# Tuning a nanobody against a glutaredoxin family protein

The target was a glutaredoxin family protein from a Planctomycetota bacterium.

Target sequence: MWPALAFGLCVLGTLALWSGTRPIEWAPSRPGRRFDSLVLYTRQSCHLCDEAKALLRKHAEYLPPLEEVDVDESPDLVAQYGDCVPVVVIDGKVRFRGRIDETLLRRLIEGTAPKPEHQETAGS

Starting nanobody (both chains are numbered sequentially, with no antibody scheme): QVQLVESGGGLVQPRGSLRLSCAASGFTSSGYNISWYRQAPGKEREMVSTILGLIDRTNYSDSVKGRFTISRDNAKNTVYLHMNSLKPEDTAVYYCNADAEGGDPWGQGTQVTVSS

Co-folded model of the target and the binder:
């Protein structure tokens, strides 16, 4: 009784997790991409920069392609941004410095109308 | 005091060209992201183009790629928007804005009207 009961519980528990517990990924109320530009000022060996990249990639379906700028490629960029990387610029405006607030990123996506799907279908 | 002044707008025929100017005073504009935005009546302001501070990278909205070019003349402390192949849907008030610390207030803009 003990071995069969323990085996059955493991199998049932696994099935329930797969069938009833799929993670619900966040999505905006309207699907599609927002914004025209996404720039990340970053540097090597930066844990906050790695976190920022991961968070932006998690939402990549709703964002334009990420353009990375390594601040260490220019002394002037180091002077301007070196103390505050990562810096996220969306459509020409700094939106985040340092740790990206996922809730605020999602609010920004939700509050922006998605871009129309590519219209080269010629509707015709 | 940071100041950006837009100019060069006007009335043009479709497929025409226009050059907008964004003259900076009170700061050296080359250190800042300078962007053009536009707003048509009843619509939200939208990004048109950006030139990143300190580097040669430019960004464009999908609606203007291939038709508009942003450039910077550091000697004149001025950013330009060269608009070609203009369409009636480009009709709007155009604003330039720096991404400066503490925010850069919006100017009055410059009206671009493309006749239909």
């Amino acid at each position: 009784m003990w071995p069969a009961l323990a085996f059955g519980l493991c199998v049932l528990g696994t099935l329930a997790l797969w069938s009833g517990t799929r993670p619900i990924e966040w999505a905006p109320s309207r699907p599609g991409r927002r914004f025209d530009s996404l720039v990340l000022y970053t540097r090597q060996s930066c844990h906050l920069c790695d976190e920022a990249k991961a968070l932006l990639r998690k939402h990549a379906e709703y964002l334009p392609p990420l353009e990375e700028v390594d601040v260490d490629e220019s002394p002037d960029l180091v002077a301007q941004y070196g103390d505050c990387v990562p810096v996220v610029v969306i459509d020409g405006k700094v939106r985040f410095r340092g740790r990206i607030d996922e809730t605020l990123l999602r609010r920004l996506i939700e509050g922006t109308a998605p871009k129309p799907e590519h219209q080269e279908t010629a509707g015709s | 005091q940071v100041q950006l002044v837009e100019s060069g707008g006007g009335l043009v025929q479709p497929r025409g060209s226009l050059r907008l100017s964004c003259a900076a005073s009170g700061f050296t504009s080359s250190g800042y992201n300078i962007s053009w935005y536009r707003q048509a009546p009843g619509k939200e302001r939208e990004m048109v183009s950006t030139i990143l501070g300190l580097i040669d990278r430019t960004n464009y909205s999908d609606s203007v790629k291939g038709r508009f070019t942003i450039s910077r003349d550091n000697a004149k402390n001025t950013v330009y928007l060269h608009m070609n192949s203009l369409k009636p849907e480009d009709t709007a008030v155009y604003y330039c804005n720096a991404d400066a610390e503490g925010g850069d207030p919006w100017g009055q803009g410059t009206q671009v009207t493309v006749s239909s």

All structures were computed rather than measured, as was every verdict on whether a mutation helped, hurt or left binding alone.

## CDR2 and the surface around target Val39, Glu67 and Leu77

Trial 1 made the mutation Leu52Arg in the nanobody's CDR2 loop, where the leucine rested against Val39 on a strand of the target. Predicted binding was sharply reduced, and the starting sequence remained the working design. The variant could not be placed on the target with confidence, so its contacts were unknown. A likely explanation is that a long, charged side chain suits this nonpolar spot poorly.

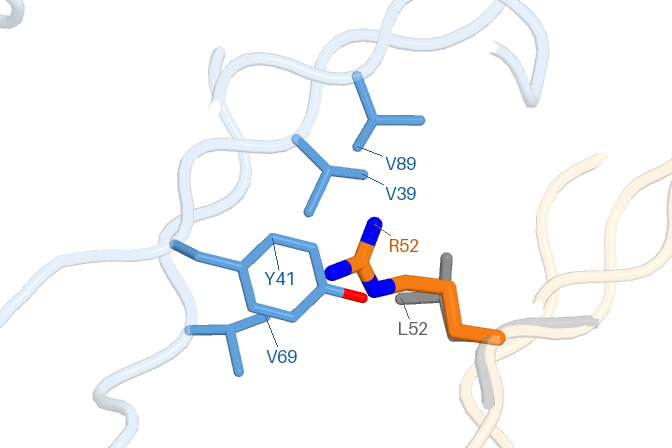
Leu52Arg laid onto the earlier design's pose, with the old side chain in gray, the new one in orange, and target Val39, Tyr41, Val69 and Val89 in blue. Dashes in these pictures mark polar contacts in a single prediction; the discussion ignores those that don't recur across predictions.

Further along CDR2, Arg57 formed a salt bridge with target Glu67 and a hydrogen bond to the backbone of target Glu68. Trial 2 tested Arg57Leu. This variant was predicted to bind much more weakly and was dropped. No reliable pose emerged, but a leucine side chain has neither a charge nor a hydrogen bond donor, so the loss of those polar interactions was the probable cause.

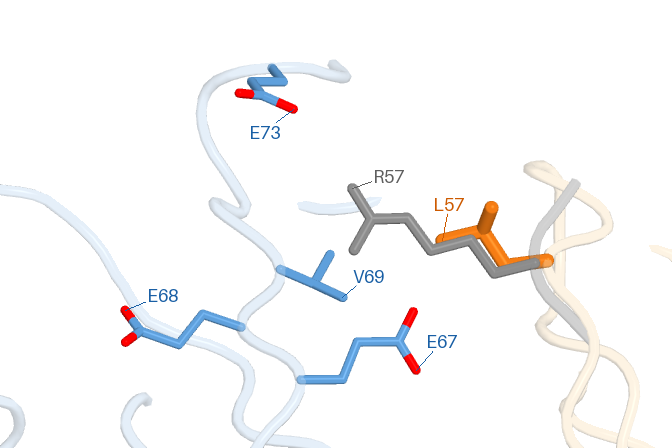
Arg57Leu laid onto the earlier design's pose, beside target Glu67, Glu68, Val69 and Glu73.

Trial 3, Ile55Leu, moved a branch in the CDR2 side chain that leaned on Leu77 in a target helix. Predicted binding was reduced, so isoleucine stayed. The leucine touched target Val69 instead of Leu77, and binder Thr50 lost its contact with target Gly92. Since the two side chains are alike in size and greasiness, shape probably made the difference.

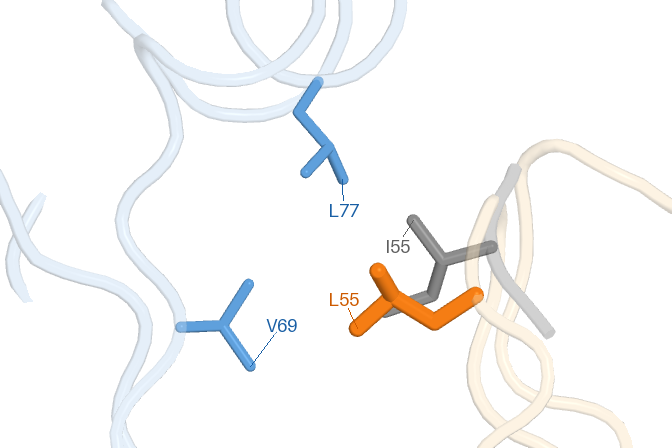
Ile55Leu with target Val69 and Leu77.

## Polar and small residues across the three loops

Asn33 in CDR1 only brushed target Tyr41, Tyr81, Val89 and Gly92. Trial 4 shortened it with Asn33Ser. The result was a large drop in predicted binding, and the mutation was discarded. The model gave no dependable arrangement of the complex, and such light contacts did not explain so big a loss. The asparagine may have helped shape the binding surface.

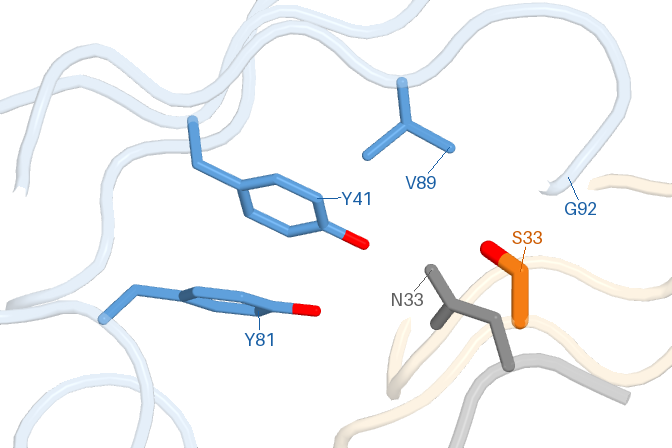
Asn33Ser among target Tyr41, Tyr81, Val89 and Gly92.

Trial 5 returned to the CDR2 arginine that engaged target Glu67 and Glu68, this time with Arg57Ser. Predicted binding was greatly reduced, and Arg57 was retained. The variant had no convincing pose. With a small polar residue and a hydrophobic one both faring badly, the position appeared to need arginine's reach, its positive charge, or both.

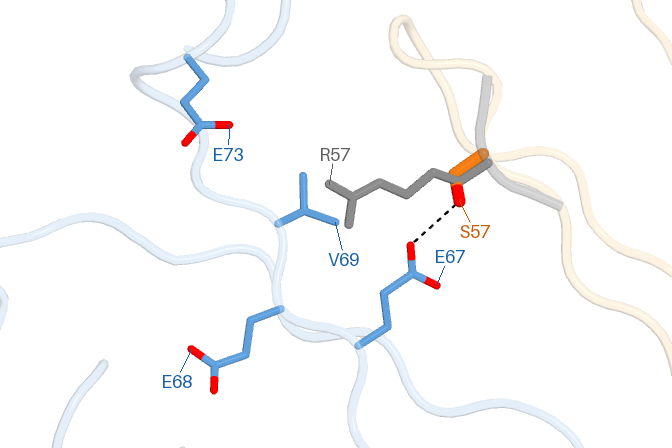
Arg57Ser near target Glu67, Glu68, Val69 and Glu73.

In CDR3, binder Asn97 made a hydrogen bond with target Lys93. Trial 6 introduced Asn97Lys. The variant was predicted to bind far more weakly and was set aside. Its placement was too uncertain to read contacts from, but swapping a hydrogen bond acceptor for a longer, positive side chain beside a target lysine could have caused repulsion or crowding.

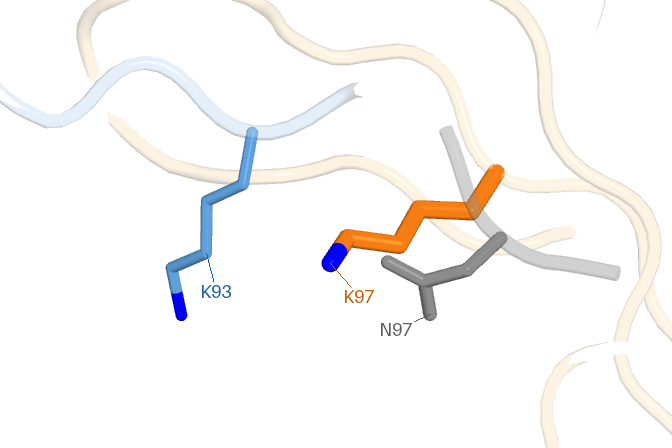
Asn97Lys with target Lys93.

Trial 7, Gly53Asp, added a side chain at a CDR2 position that just grazed target Leu77. Predicted binding was reduced, and the glycine stayed. There was no trustworthy pose to inspect. Glycine fits tight spaces and allows backbone angles that other residues resist, and either property may have mattered to this loop.

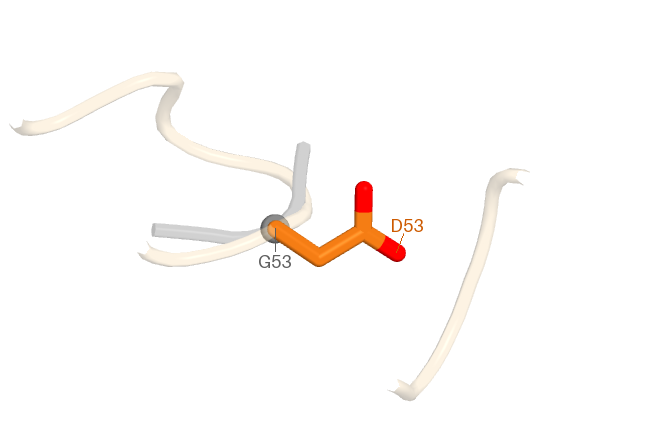
Gly53Asp, with no target residue close enough to be drawn.

Ser35 in CDR1 lay at the edge of contact with the target loop residues Asp91 and Gly92. Trial 8 tested Ser35Tyr. Predicted binding fell steeply, leaving the working design as it was. The complex could not be modelled confidently. Plausibly the aromatic ring needed more room than the space beside that loop offered.

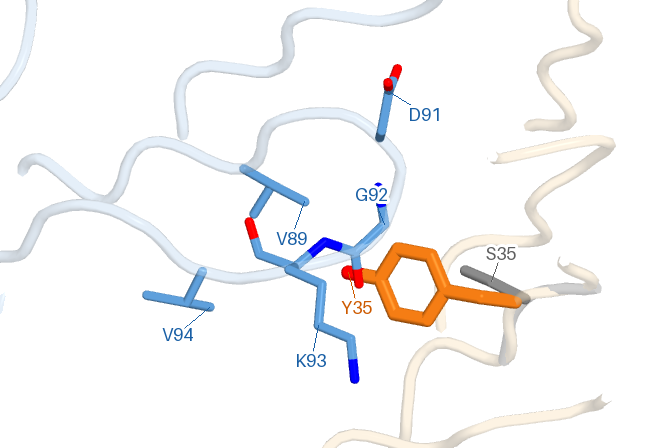
Ser35Tyr laid onto the earlier design's pose, with target Val89, Asp91, Gly92, Lys93 and Val94.

Trial 9, Leu52Gly, removed the CDR2 side chain that sat against target Val39. This design was predicted to bind much more weakly and was not kept. It also lacked a well-defined pose. Taken with the arginine result, it suggested that the site needed to be filled with something nonpolar, which neither replacement could do as leucine did.

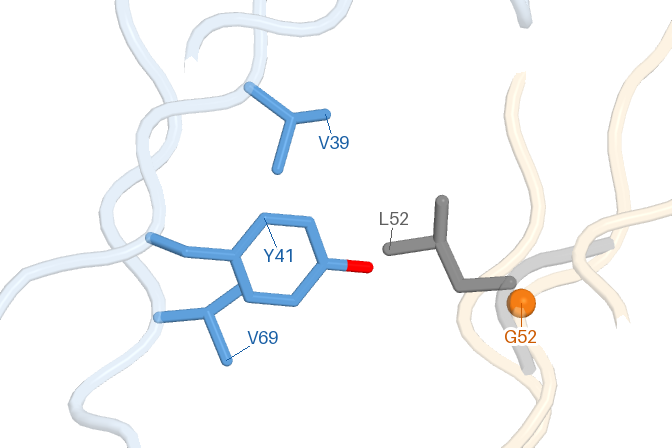
Leu52Gly laid onto the earlier design's pose, near target Val39, Tyr41 and Val69.

## CDR1 at target Gln80 and CDR3 at target Val94

Gly31 in CDR1 made only glancing contact with Gln80 in the target helix. Trial 10 made the mutation Gly31Arg. Predicted binding was improved, and this variant became the working design. Arg31 formed a hydrogen bond to target Gln80, so the gain probably came from a long, flexible donor reaching a polar partner that glycine could scarcely touch.

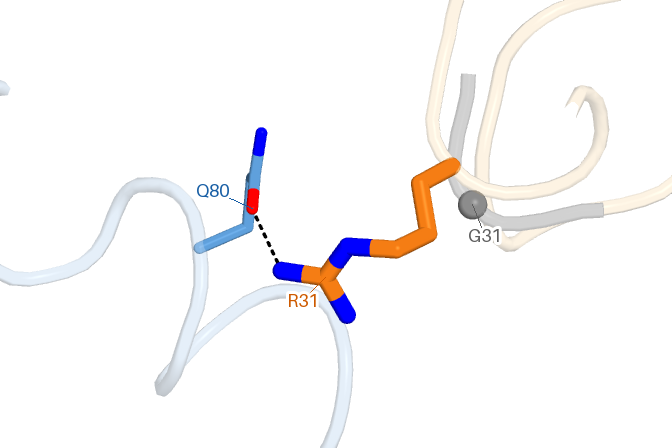
Gly31Arg with target Gln80.

Trial 11 added Asp99Thr to the new working design. This CDR3 aspartate nestled against target Lys93 and Val94 and hydrogen bonded to the Val94 backbone. The variant was predicted to bind more weakly, so Asp99 remained. Thr99 held no consistent contact with the target, and a salt bridge between binder Asp104 and target Lys93 also disappeared. CDR3 seemed to have loosened its hold on that strand.

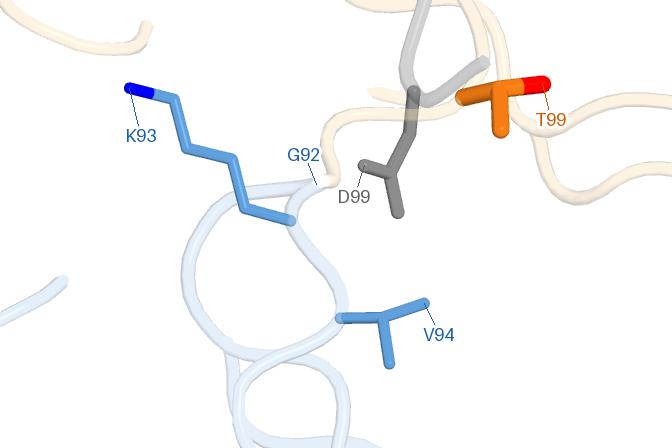
Asp99Thr beside target Gly92, Lys93 and Val94.

## CDR2, the target helix and the loop at target Gly92

Trial 12 repeated Leu52Arg at the contact with target Val39, now with Arg31 present in the binder. Predicted binding was again sharply reduced, and leucine was kept. As before, no credible pose was found. The added hydrogen bond in CDR1 apparently could not make up for disturbing this hydrophobic contact.

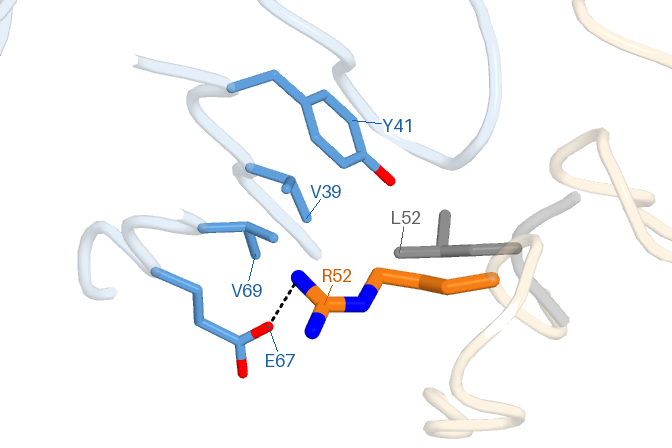
Leu52Arg with target Val39, Tyr41, Glu67 and Val69.

Trial 13 tried Gly53Asn at the CDR2 glycine that skimmed target Leu77. The variant was predicted to bind far more weakly and was rejected. Yet Asn53 hydrogen bonded to target Tyr41, Gln80 and Tyr81 and pressed against Tyr81. New hydrogen bonds also joined the backbone of binder Arg31 to target Gln80, and binder Asn33 to target Tyr41.

These contacts did not explain the outcome. Both charged aspartate and neutral asparagine had now fared worse than glycine, so loop strain or the cost of burying polar groups may have outweighed any new bonds.

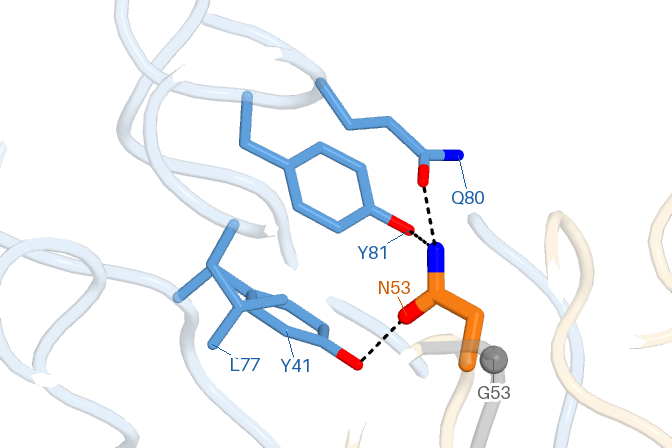
Gly53Asn among target Tyr41, Leu77, Gln80 and Tyr81.

Trial 14 revisited the CDR2 isoleucine lying against target Leu77, with Ile55Thr. This variant was predicted to bind more tightly and became the working design, carrying both Arg31 and Thr55. The threonine preserved the contact with target Leu77. The salt bridge from binder Asp104 to target Lys93 was lost, which suggested that it was dispensable.

The contacts alone did not account for the gain. Threonine, like isoleucine and unlike leucine, branches at the first side-chain carbon, so it may have kept a useful shape while being smaller and more comfortable near water.

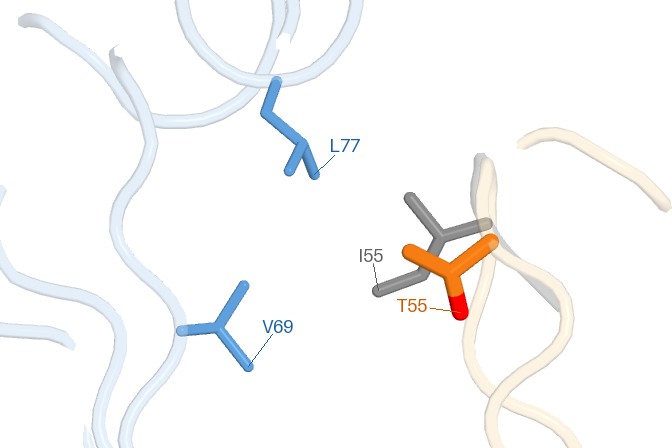
Ile55Thr with target Val69 and Leu77.

Trial 15, Ser35Thr, added a methyl group to the CDR1 serine that lightly touched target Asp91 and Gly92. Predicted binding was essentially unchanged, and the working design kept its serine. Thr35 made the same faint contacts, while binder Met47 picked up a contact with target Ser37. The position seemed to have room for a methyl group, though not for tyrosine's ring.

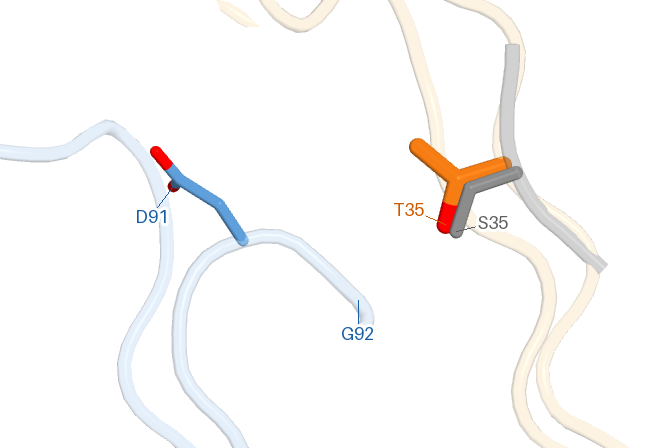
Ser35Thr next to target Asp91 and Gly92.

Leu54 in CDR2 lay across Asp76, Leu77 and Gln80 of the target helix. Trial 16 tested Leu54Phe. Predicted binding was reduced, so the mutation was not carried forward. Phenylalanine touched the same target residues, leaving no obvious cause in the contacts. Its flat, rigid ring may have matched the helix surface less well than leucine did.

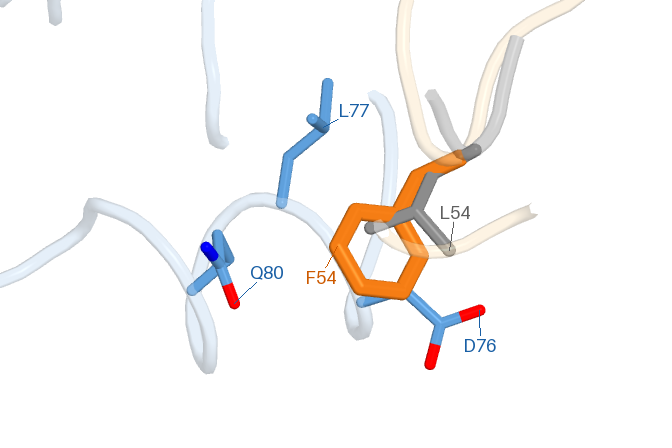
Leu54Phe against target Asp76, Leu77 and Gln80.

## The interface as a whole

The best design overall came from trial 14 and combined Gly31Arg with Ile55Thr. It was predicted to bind much more tightly than the starting nanobody, although confidence in its modelled interface was only moderate.

Final sequence: QVQLVESGGGLVQPRGSLRLSCAASGFTSSRYNISWYRQAPGKEREMVSTILGLTDRTNYSDSVKGRFTISRDNAKNTVYLHMNSLKPEDTAVYYCNADAEGGDPWGQGTQVTVSS

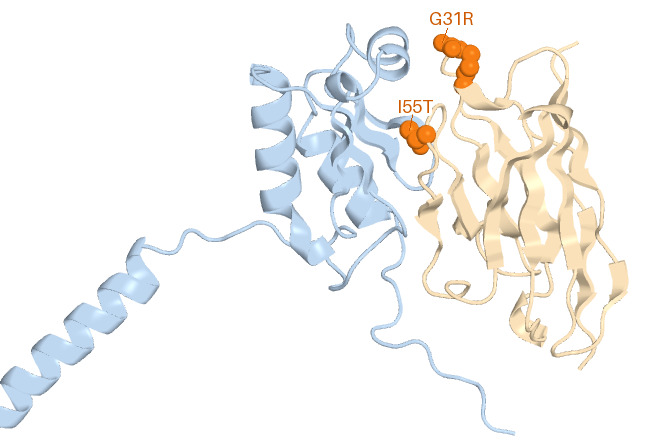
The whole final complex, with the target in pale blue, the binder in pale orange, and the side chains from Gly31Arg and Ile55Thr as orange spheres.

The predictions favored a binder that leaned heavily on CDR2. They called for a nonpolar side chain like Leu52 against target Val39 and a long, positive one like Arg57 opposite target Glu67. Along the target helix, they preferred leucine to phenylalanine at binder position 54, a small, beta-branched threonine at 55, and an arginine at 31 to reach target Gln80. In CDR3 they favored Asp99 against target Lys93 and Val94. Binder Tyr37, Met47, Thr50, Asn59 and Ser61 also met the target in the final model, but were never varied.

Several binder positions with little contact in that model mattered as well. The predictions favored glycine at 53, asparagine at 33 and 97, and a small serine or threonine at 35. They disfavored a charge or a gap at 52, a lysine facing target Lys93, a bulky ring at 35, and polar side chains at 53, even one that brought new hydrogen bonds.